The target is a putative pterin-4-alpha-carbinolamine dehydratase from Sphaerotilaceae.

Target sequence: MTLADLPTHCSNEVTALSEAEVSDLLDQISGWRLTQGALERRINFPNFHQTMAFVNAVAQLANEQDHHPDMHIAYGRCVVRFNTHSVRGISVNDFICAQLVNAMQPTSA

Starting nanobody, numbered sequentially along the chain: QVQLQESGGGLVQPGGSLRLSCAASGSDLIILTMGWYRQAPGKQREQVATIIHYVMPDYADSVKGRFTISRDNAKNTVYLQMNSLKPEDTAVYYCNANVLITLTSTEESWGQGTQVTVSS

Predicted complex (target, then binder):
Amino acid sequence: MTLADLPTHCSNEVTALSEAEVSDLLDQISGWRLTQGALERRINFPNFHQTMAFVNAVAQLANEQDHHPDMHIAYGRCVVRFNTHSVRGISVNDFICAQLVNAMQPTSA
Amino acid sequence: QVQLQESGGGLVQPGGSLRLSCAASGSDLIILTMGWYRQAPGKQREQVATIIHYVMPDYADSVKGRFTISRDNAKNTVYLQMNSLKPEDTAVYYCNANVLITLTSTEESWGQGTQVTVSS
């Protein structure tokens, strides 16, 4: 299973991934790790204004995907955590959203 | 396949205003960035304004304070409000979008362009 083969949209028809599947996908995605049952990424910013711009972008992504993270916000840092409560674990939805968060970071086209 | 359609160009006097629109059409789109570029005769295409994930606009120095980019996600449409127009703003304005194809790849798309002419 490759990250590129996952859907680009979350669905409500998902199952828990095995430990092997989670490990394989984690090797393919930048900046995320499994911590206490959730995919977690910490992102640093120079100030609170930029932190909140990112937080609001993640919130909009989550609403569009109908799949929502826990977020811990501090001055200059946001910790984003995804898991899938309905399967009591990690699903493809967590990886879809995690990679979409990565894709929101500015890059030249 | 994403298609971009610009509108709102035209002839305007110095000091005037125009509002450009660019609508993206296609099925099931995730559009990461949208923006506006311009090309005057004999010059290279230059960035005017881009908007990343709806909330982070970036402007060329020459248009800051005069131009405002905004995005309507429900319509997959980006707008450029151009105020206090100057003759040096005369150019063909192109809409640009980067669209997610897979979780790990994007495709850049361009509109056909709309002419903006600022002349007394």

All structures and binding effects described here were computed, not measured.

The first step made D28P, V55P and L103P in the nanobody, and predicted binding was greatly reduced. In CDR3, Leu103 had nestled among the target's Leu6, Thr8, Ile96, Gln99 and Leu100, with a backbone hydrogen bond to Gln99. Proline restricts the backbone and lacks an amide hydrogen, so it may have disrupted this fit, although the other prolines could also have been responsible. No reliable pose emerged, and the starting sequence remained the working design.

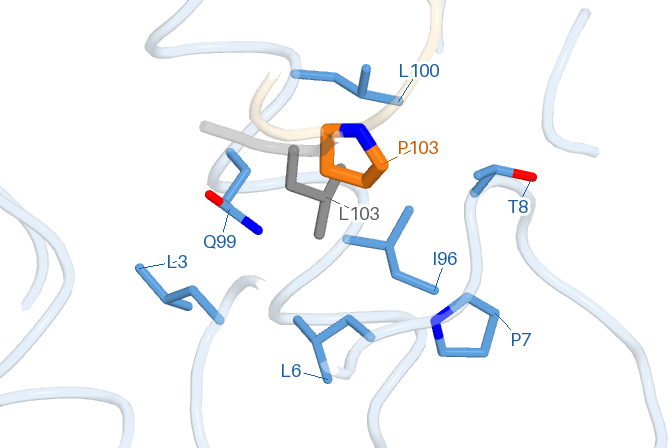
L103P near target Leu6, Ile96 and Gln99, with the old side chain gray, the new one orange and target residues blue. Each close-up shows one of several predicted models, with close polar atoms joined by dashes; the text counts only contacts that most of the models share.

With D28Y, L32G, L103R and E108M, the nanobody was predicted to bind far worse and could not be placed with confidence. Arginine probably suited the largely nonpolar site of binder Leu103 poorly, while glycine removed the side chain that had met target Ala103.

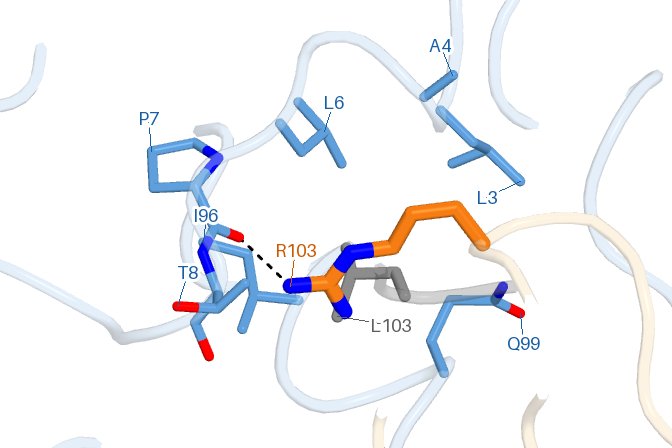
L103R beside target Leu6, Thr8, Ile96 and Gln99.

Y54F, T102V, L103F and T104V sharply reduced predicted binding, leaving the pose uncertain. Phenylalanine kept binder position 103 hydrophobic, so shape may matter there too. However, the step also removed three hydroxyls, including those of residues contacting target Gln60 and Leu3.

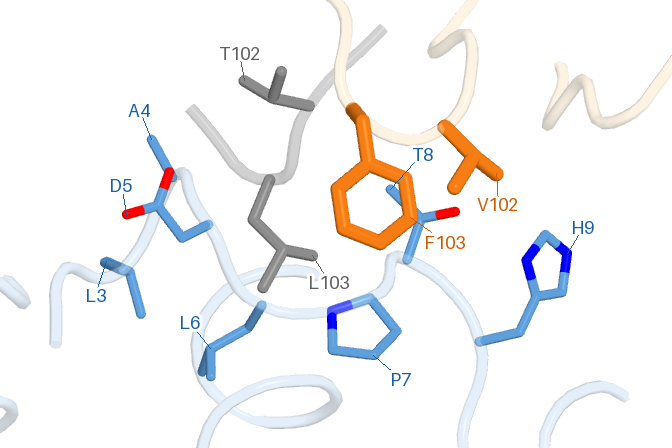
L103F and T102V laid onto the working design's pose, near target Leu3, Leu6 and Thr8.

Next came L32Y, N98P, T102S and L103T, which were predicted to bind much worse. No dependable complex was obtained. Threonine was perhaps too short and polar to replace binder Leu103, and proline could have distorted the base of CDR3.

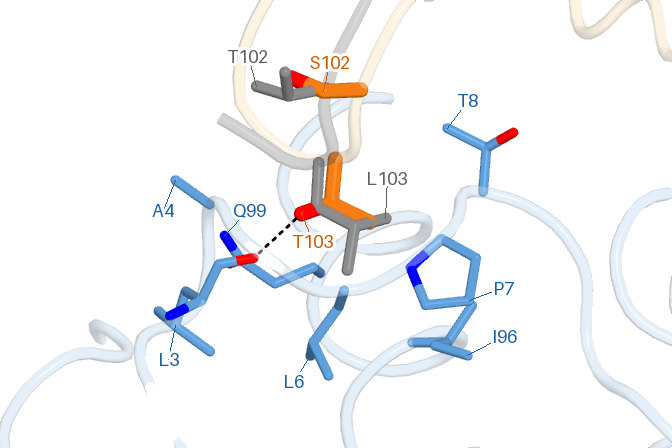
L103T and T102S with target Leu6, Thr8 and Ile96.

The combination H53S, I101L, T104S and E108Y reduced predicted binding. Binder His53 had rested against target Ala57 and Met104, and binder Thr104 against target Leu3; the smaller serines only grazed those partners, a plausible cause of the loss. Binder Leu103 also traded target Leu100 for Leu3. The nanobody's position 101 stayed marginal, and 108 stayed out of contact.

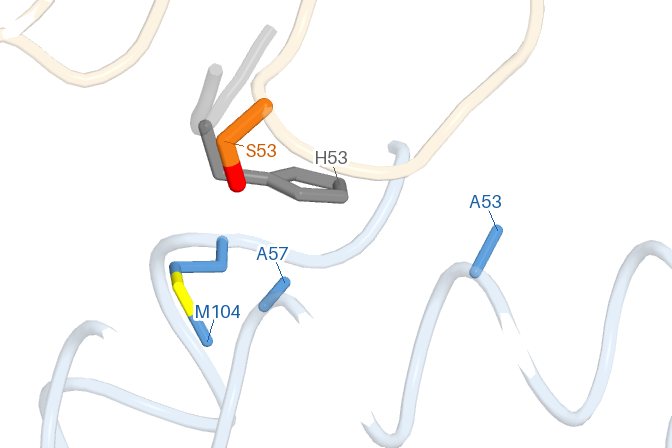
H53S facing target Ala53, Ala57 and Met104.

Predicted binding fell steeply with D28G, Y54W and T102W, and no pose was trustworthy. Binder Asp28 had touched target His9, Tyr54 had met target Gln60, and Thr102 had skimmed target Ala4 and Thr8. One or both tryptophans may have been too bulky.

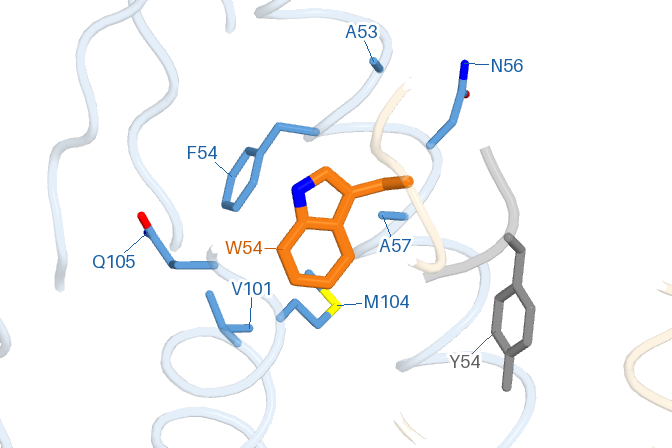
Y54W overlaid on the working design's pose, near target Phe54, Ala57 and Met104.

A variant carrying L32F, N98S, L103F and E108M was predicted to bind far worse. Rigid rings replaced the leucines that had fitted against target Ala103 and the patch around Ile96. Crowding was a possible cause, though there was no reliable structure to confirm it.

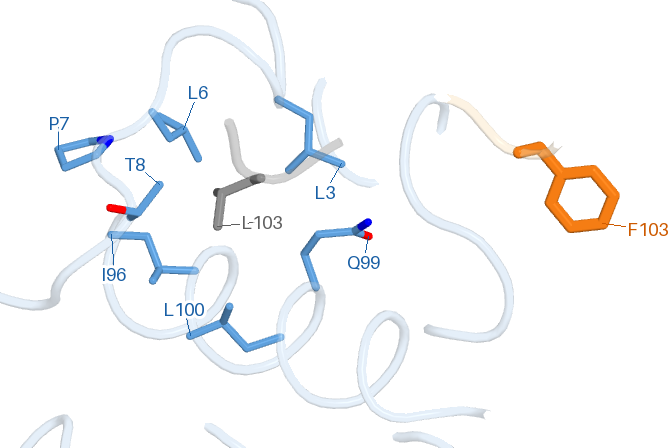
L103F laid onto the working design's pose, among target Leu6, Ile96 and Leu100.

D28F, L32I, L100D and L103K brought a large reduction in predicted binding, with the pose unresolved. Two CDR3 leucines that had contacted target Thr8 became charged, and burying such groups without a countercharge was probably costly.

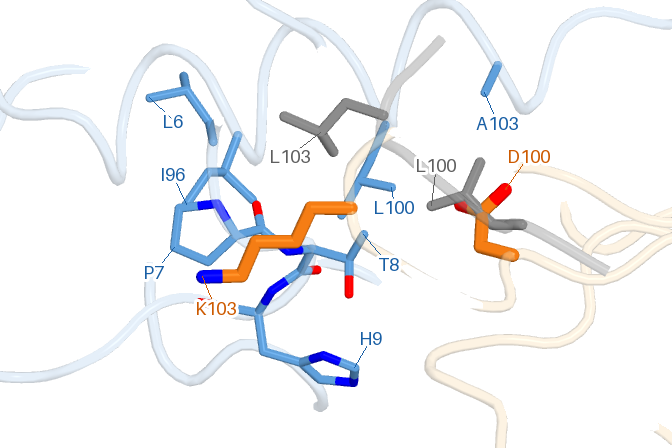
L103K and L100D overlaid on the working design's pose, near target Thr8, Ile96 and Leu100.

After N98S, T102V, L103N and T104E, predicted binding was greatly reduced and the placement doubtful. An amide and a carboxylate at binder positions 103 and 104 were likely poor partners for target Leu6, Ile96 and Leu3.

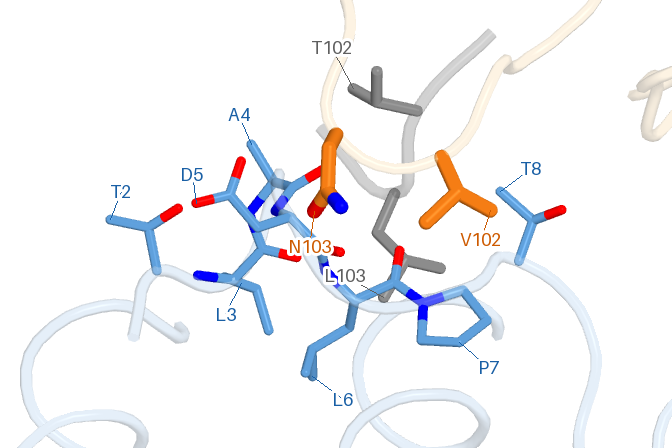
L103N and T102V set on the working design's pose, beside target Leu3, Leu6 and Thr8.

The step combining H53V, N98V, L100T and T104F was predicted to bind much worse. It kept binder Leu103 but altered residues contacting target Ala57, Met104, Thr8 and Leu3. Without a credible pose, the contacts could not identify the cause.

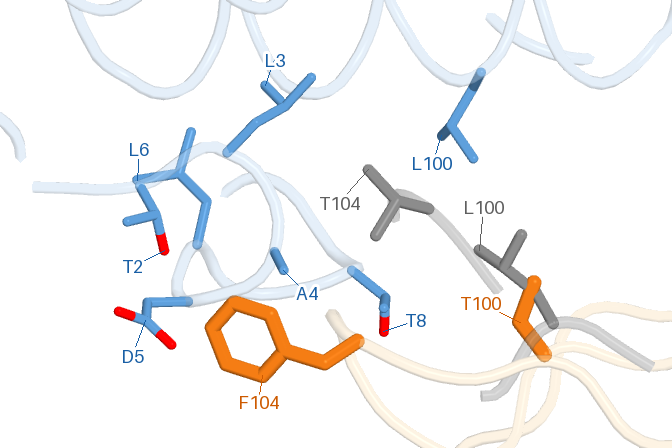
T104F and L100T laid onto the working design's pose, near target Leu3, Ala4 and Thr8.

L32A, H53F, M56I and T104W strongly reduced predicted binding and yielded no convincing complex. Alanine may have fallen short of target Ala103, or tryptophan may have crowded target Leu3, where a compact threonine had fitted.

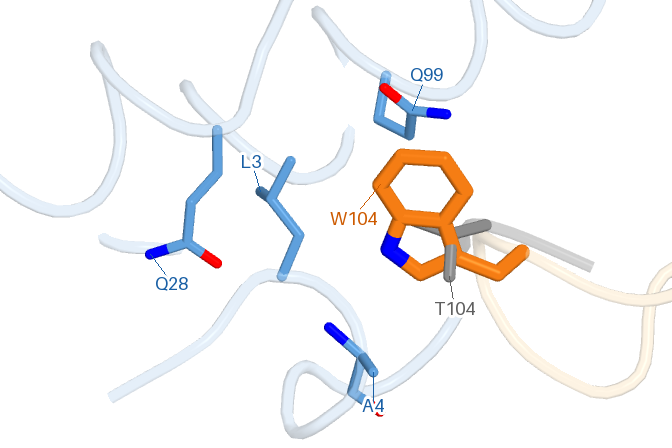
T104W next to target Leu3, Ala4 and Gln99.

With H53Y, Y54K, N98R and E108D, predicted binding was essentially unchanged. Binder Tyr53 kept the contact with target Met104, exchanged Ala57 for Gln60 and Leu61, and hydrogen-bonded to Glu64. Binder Lys54 gave up target Gln60 for a salt bridge to Glu64, while Val55 and Met56 settled against target Ala57 and Ala53. Neither CDR3 mutation made lasting contact. The new polar bonds may only have repaid the cost of shedding water, and the mutations were not kept.

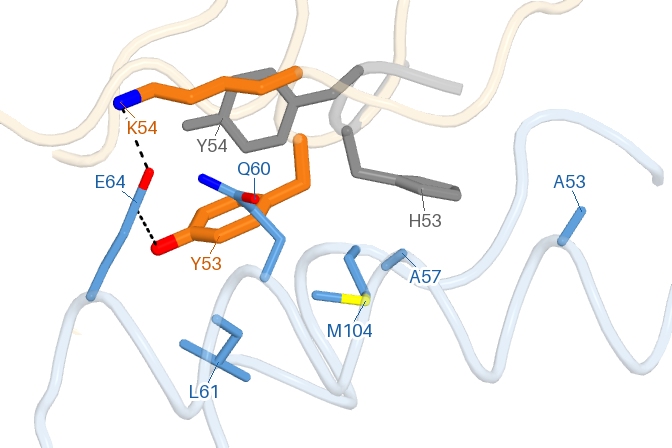
H53Y and Y54K with target Gln60, Leu61, Glu64 and Met104.

H53Y, Y54K and N98R were then combined with V99P, and predicted binding was greatly reduced, with no reliable pose. This variant differed from the previous one only in having V99P and lacking E108D. Binder Val99 had made no stable target contact, so proline probably acted by changing the shape of CDR3.

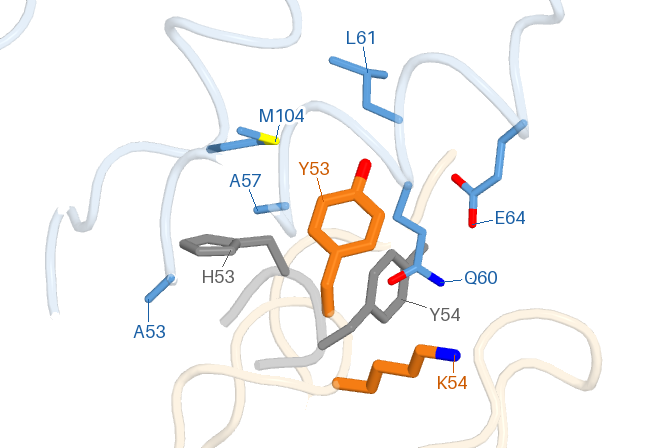
H53Y and Y54K overlaid on the working design's pose, near target Gln60, Glu64 and Met104.

D28G, I52S, H53I and Y54T improved predicted binding, and this variant became the working design. Where Asp28 had leaned on target His9, Gly28 formed a backbone hydrogen bond to it, perhaps helped by glycine's flexibility. In CDR2, Ile53 retained target Met104 but not Ala57, Thr54 met target Phe54 instead of Gln60, and Met56 reached target Gln50. These nonpolar contacts and the new bond may have outweighed the loss of two others, from binder position 52 to target Pro106 and from Ile30 to target Thr8. No single mutation could be credited.

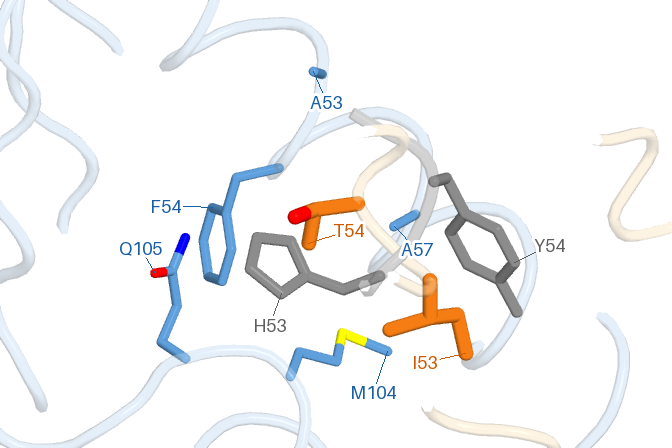
Y54T and H53I near target Phe54, Ala57 and Met104, with the old binder laid onto the new pose.

Adding T33N, I53M and T54K gave a nanobody predicted to bind better, and all three were carried forward. Binder Met53 stayed against target Met104, while Asn33, like the threonine before it, had no consistent partner. Binder Lys54 kept target Phe54 and added Ala57 and a hydrogen bond to Gln105. Lysine plausibly suited this spot because its carbon chain can cover nonpolar surface while its amine reaches a polar group.

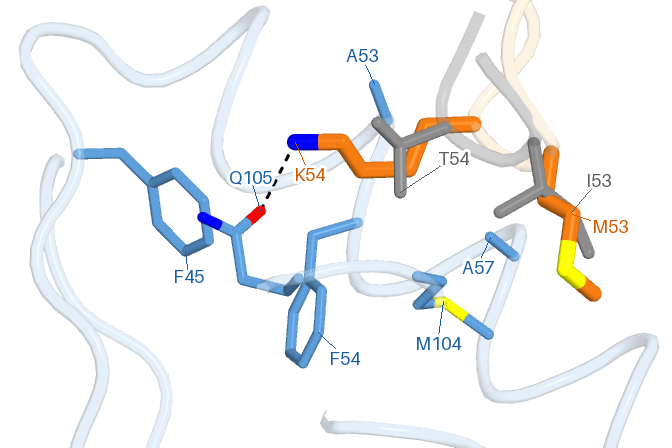
T54K and I53M beside target Phe54, Ala57, Met104 and Gln105.

L32S, K54L and L103H greatly reduced predicted binding relative to that design, and the pose shifted. Binder Ser32 only brushed target Ala103, and Leu54 could not keep the hydrogen bond to target Gln105. Binder His103 retained the leucine's neighbors and bonded to the backbone of target Pro7. Elsewhere, binder Ile30 lost target His9 and Leu100, and binder Leu100 lost target Thr8. New contacts with target Ala57, Gln60 and Leu61 apparently did not compensate.

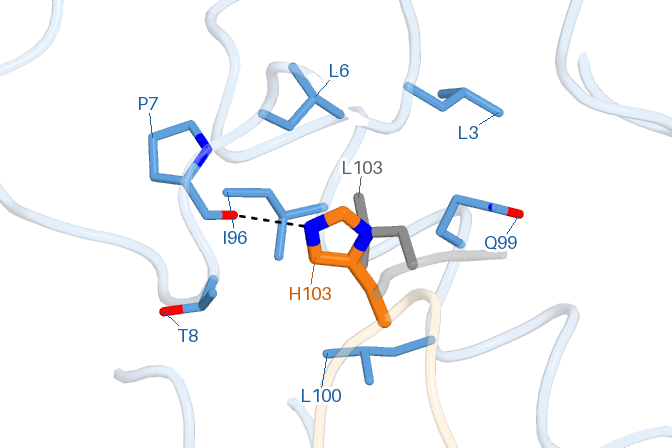
L103H among target Leu6, Pro7, Thr8 and Ile96.

The variant with L32N, K54R and L103N was predicted to bind far worse, and its pose was uncertain. Arginine preserved the charge at binder position 54, so the likelier cause was the exchange of two interface leucines for polar amides.

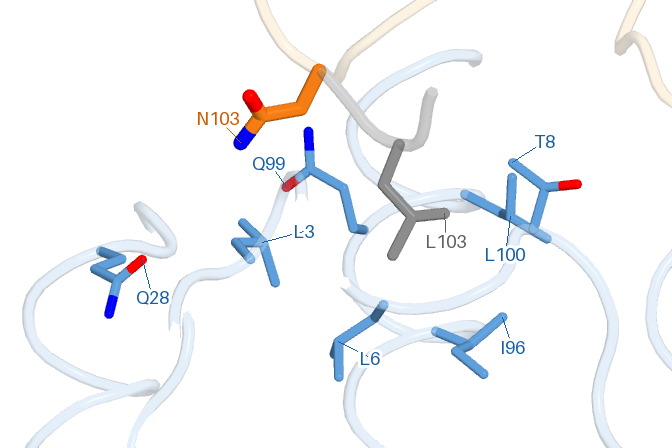
L103N set on the working design's pose, near target Leu6, Ile96 and Leu100.

Predicted binding dropped sharply with K54S, I101G, T102S and L103V, and no dependable pose was found. Every side chain became shorter. Serine probably could not span target Phe54 and Gln105, valine may have underfilled the site by target Ile96, and glycine could have loosened CDR3.

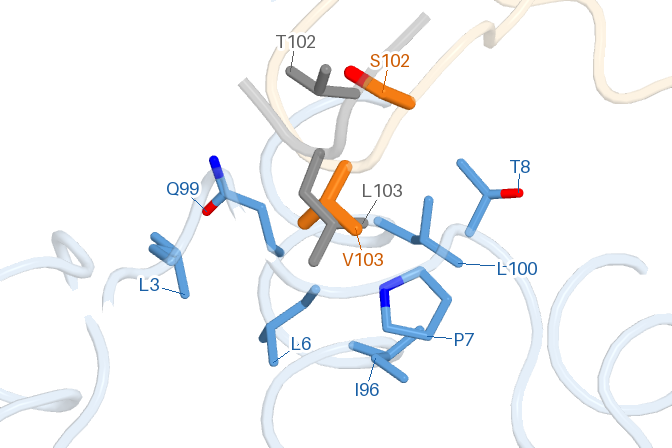
L103V and T102S with target Leu6, Thr8, Ile96 and Leu100.

L29R, S52I, V55Y and L100F improved predicted binding and were kept. In a shifted pose, binder Tyr55 lay across target Ala53, Asn56, Ala57 and Gln60, whereas valine had made no lasting contact. Binder Phe100 covered target Leu100 and Ala103 instead of Thr8, the restored Ile52 reached target Met104, and Arg29 had no steady partner. Binder Leu32 gained target Leu100, and Met53 gained target Ala57 and Gln60. In exchange, Lys54 lost target Phe54 and Gln105, and Leu103 lost target Thr8. The target's small alanines may have left room for the rings to lie against its helices, though neither ring was tested alone.

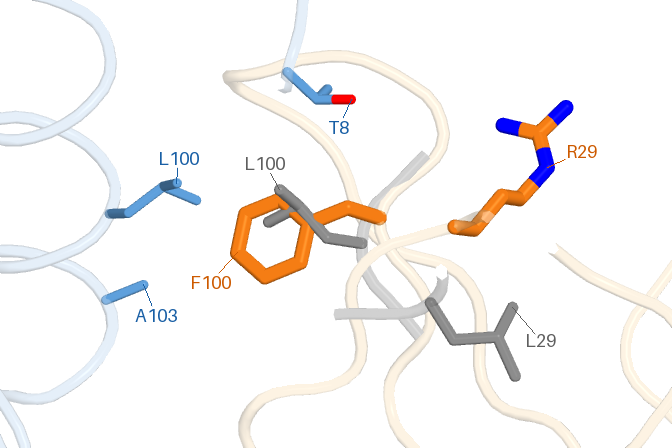
L100F and L29R, shown with target Thr8, Leu100 and Ala103.

This was the best design overall, with a confidently modelled interface and far better predicted binding than the start. It carried D28G, L29R, T33N, H53M, Y54K, V55Y and L100F.

Final sequence: QVQLQESGGGLVQPGGSLRLSCAASGSGRIILNMGWYRQAPGKQREQVATIIMKYMPDYADSVKGRFTISRDNAKNTVYLQMNSLKPEDTAVYYCNANVFITLTSTEESWGQGTQVTVSS

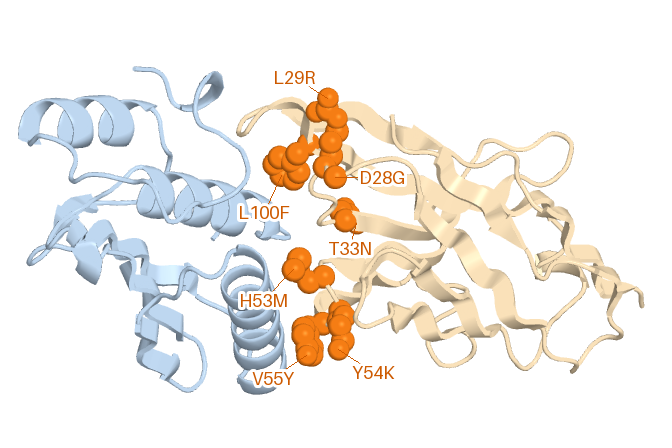
The final complex, with the target pale blue, the binder pale orange and side chains that differ from the start as orange spheres.

The predictions favored a largely hydrophobic binding face. In CDR3, that meant leucine at 103 against target Leu3, Leu6, Ile96, Gln99 and Leu100, a compact threonine at 104 beside target Leu3 and Ala4, and an aromatic ring at 100. Every variant that replaced Leu103 was predicted to bind far worse, although each also carried other mutations.

In CDR2, they favored nonpolar Ile52 and Met53 on target Met104, with Tyr55 and Met56 along the helix bearing target Ala53 and Ala57. Lys54 finished against target Gln60, held by a backbone hydrogen bond, so a need for its charge was not established. In CDR1, they favored Gly28 bonding to target His9, and aliphatic Ile30 and Leu32 on target Leu100.

The changes to avoid, all inferred from combined mutations, were prolines in the binding loops, small or polar replacements for binder Leu32, charged or polar residues at 100 and 103, tryptophan at 54 or 102, and large rings at 104.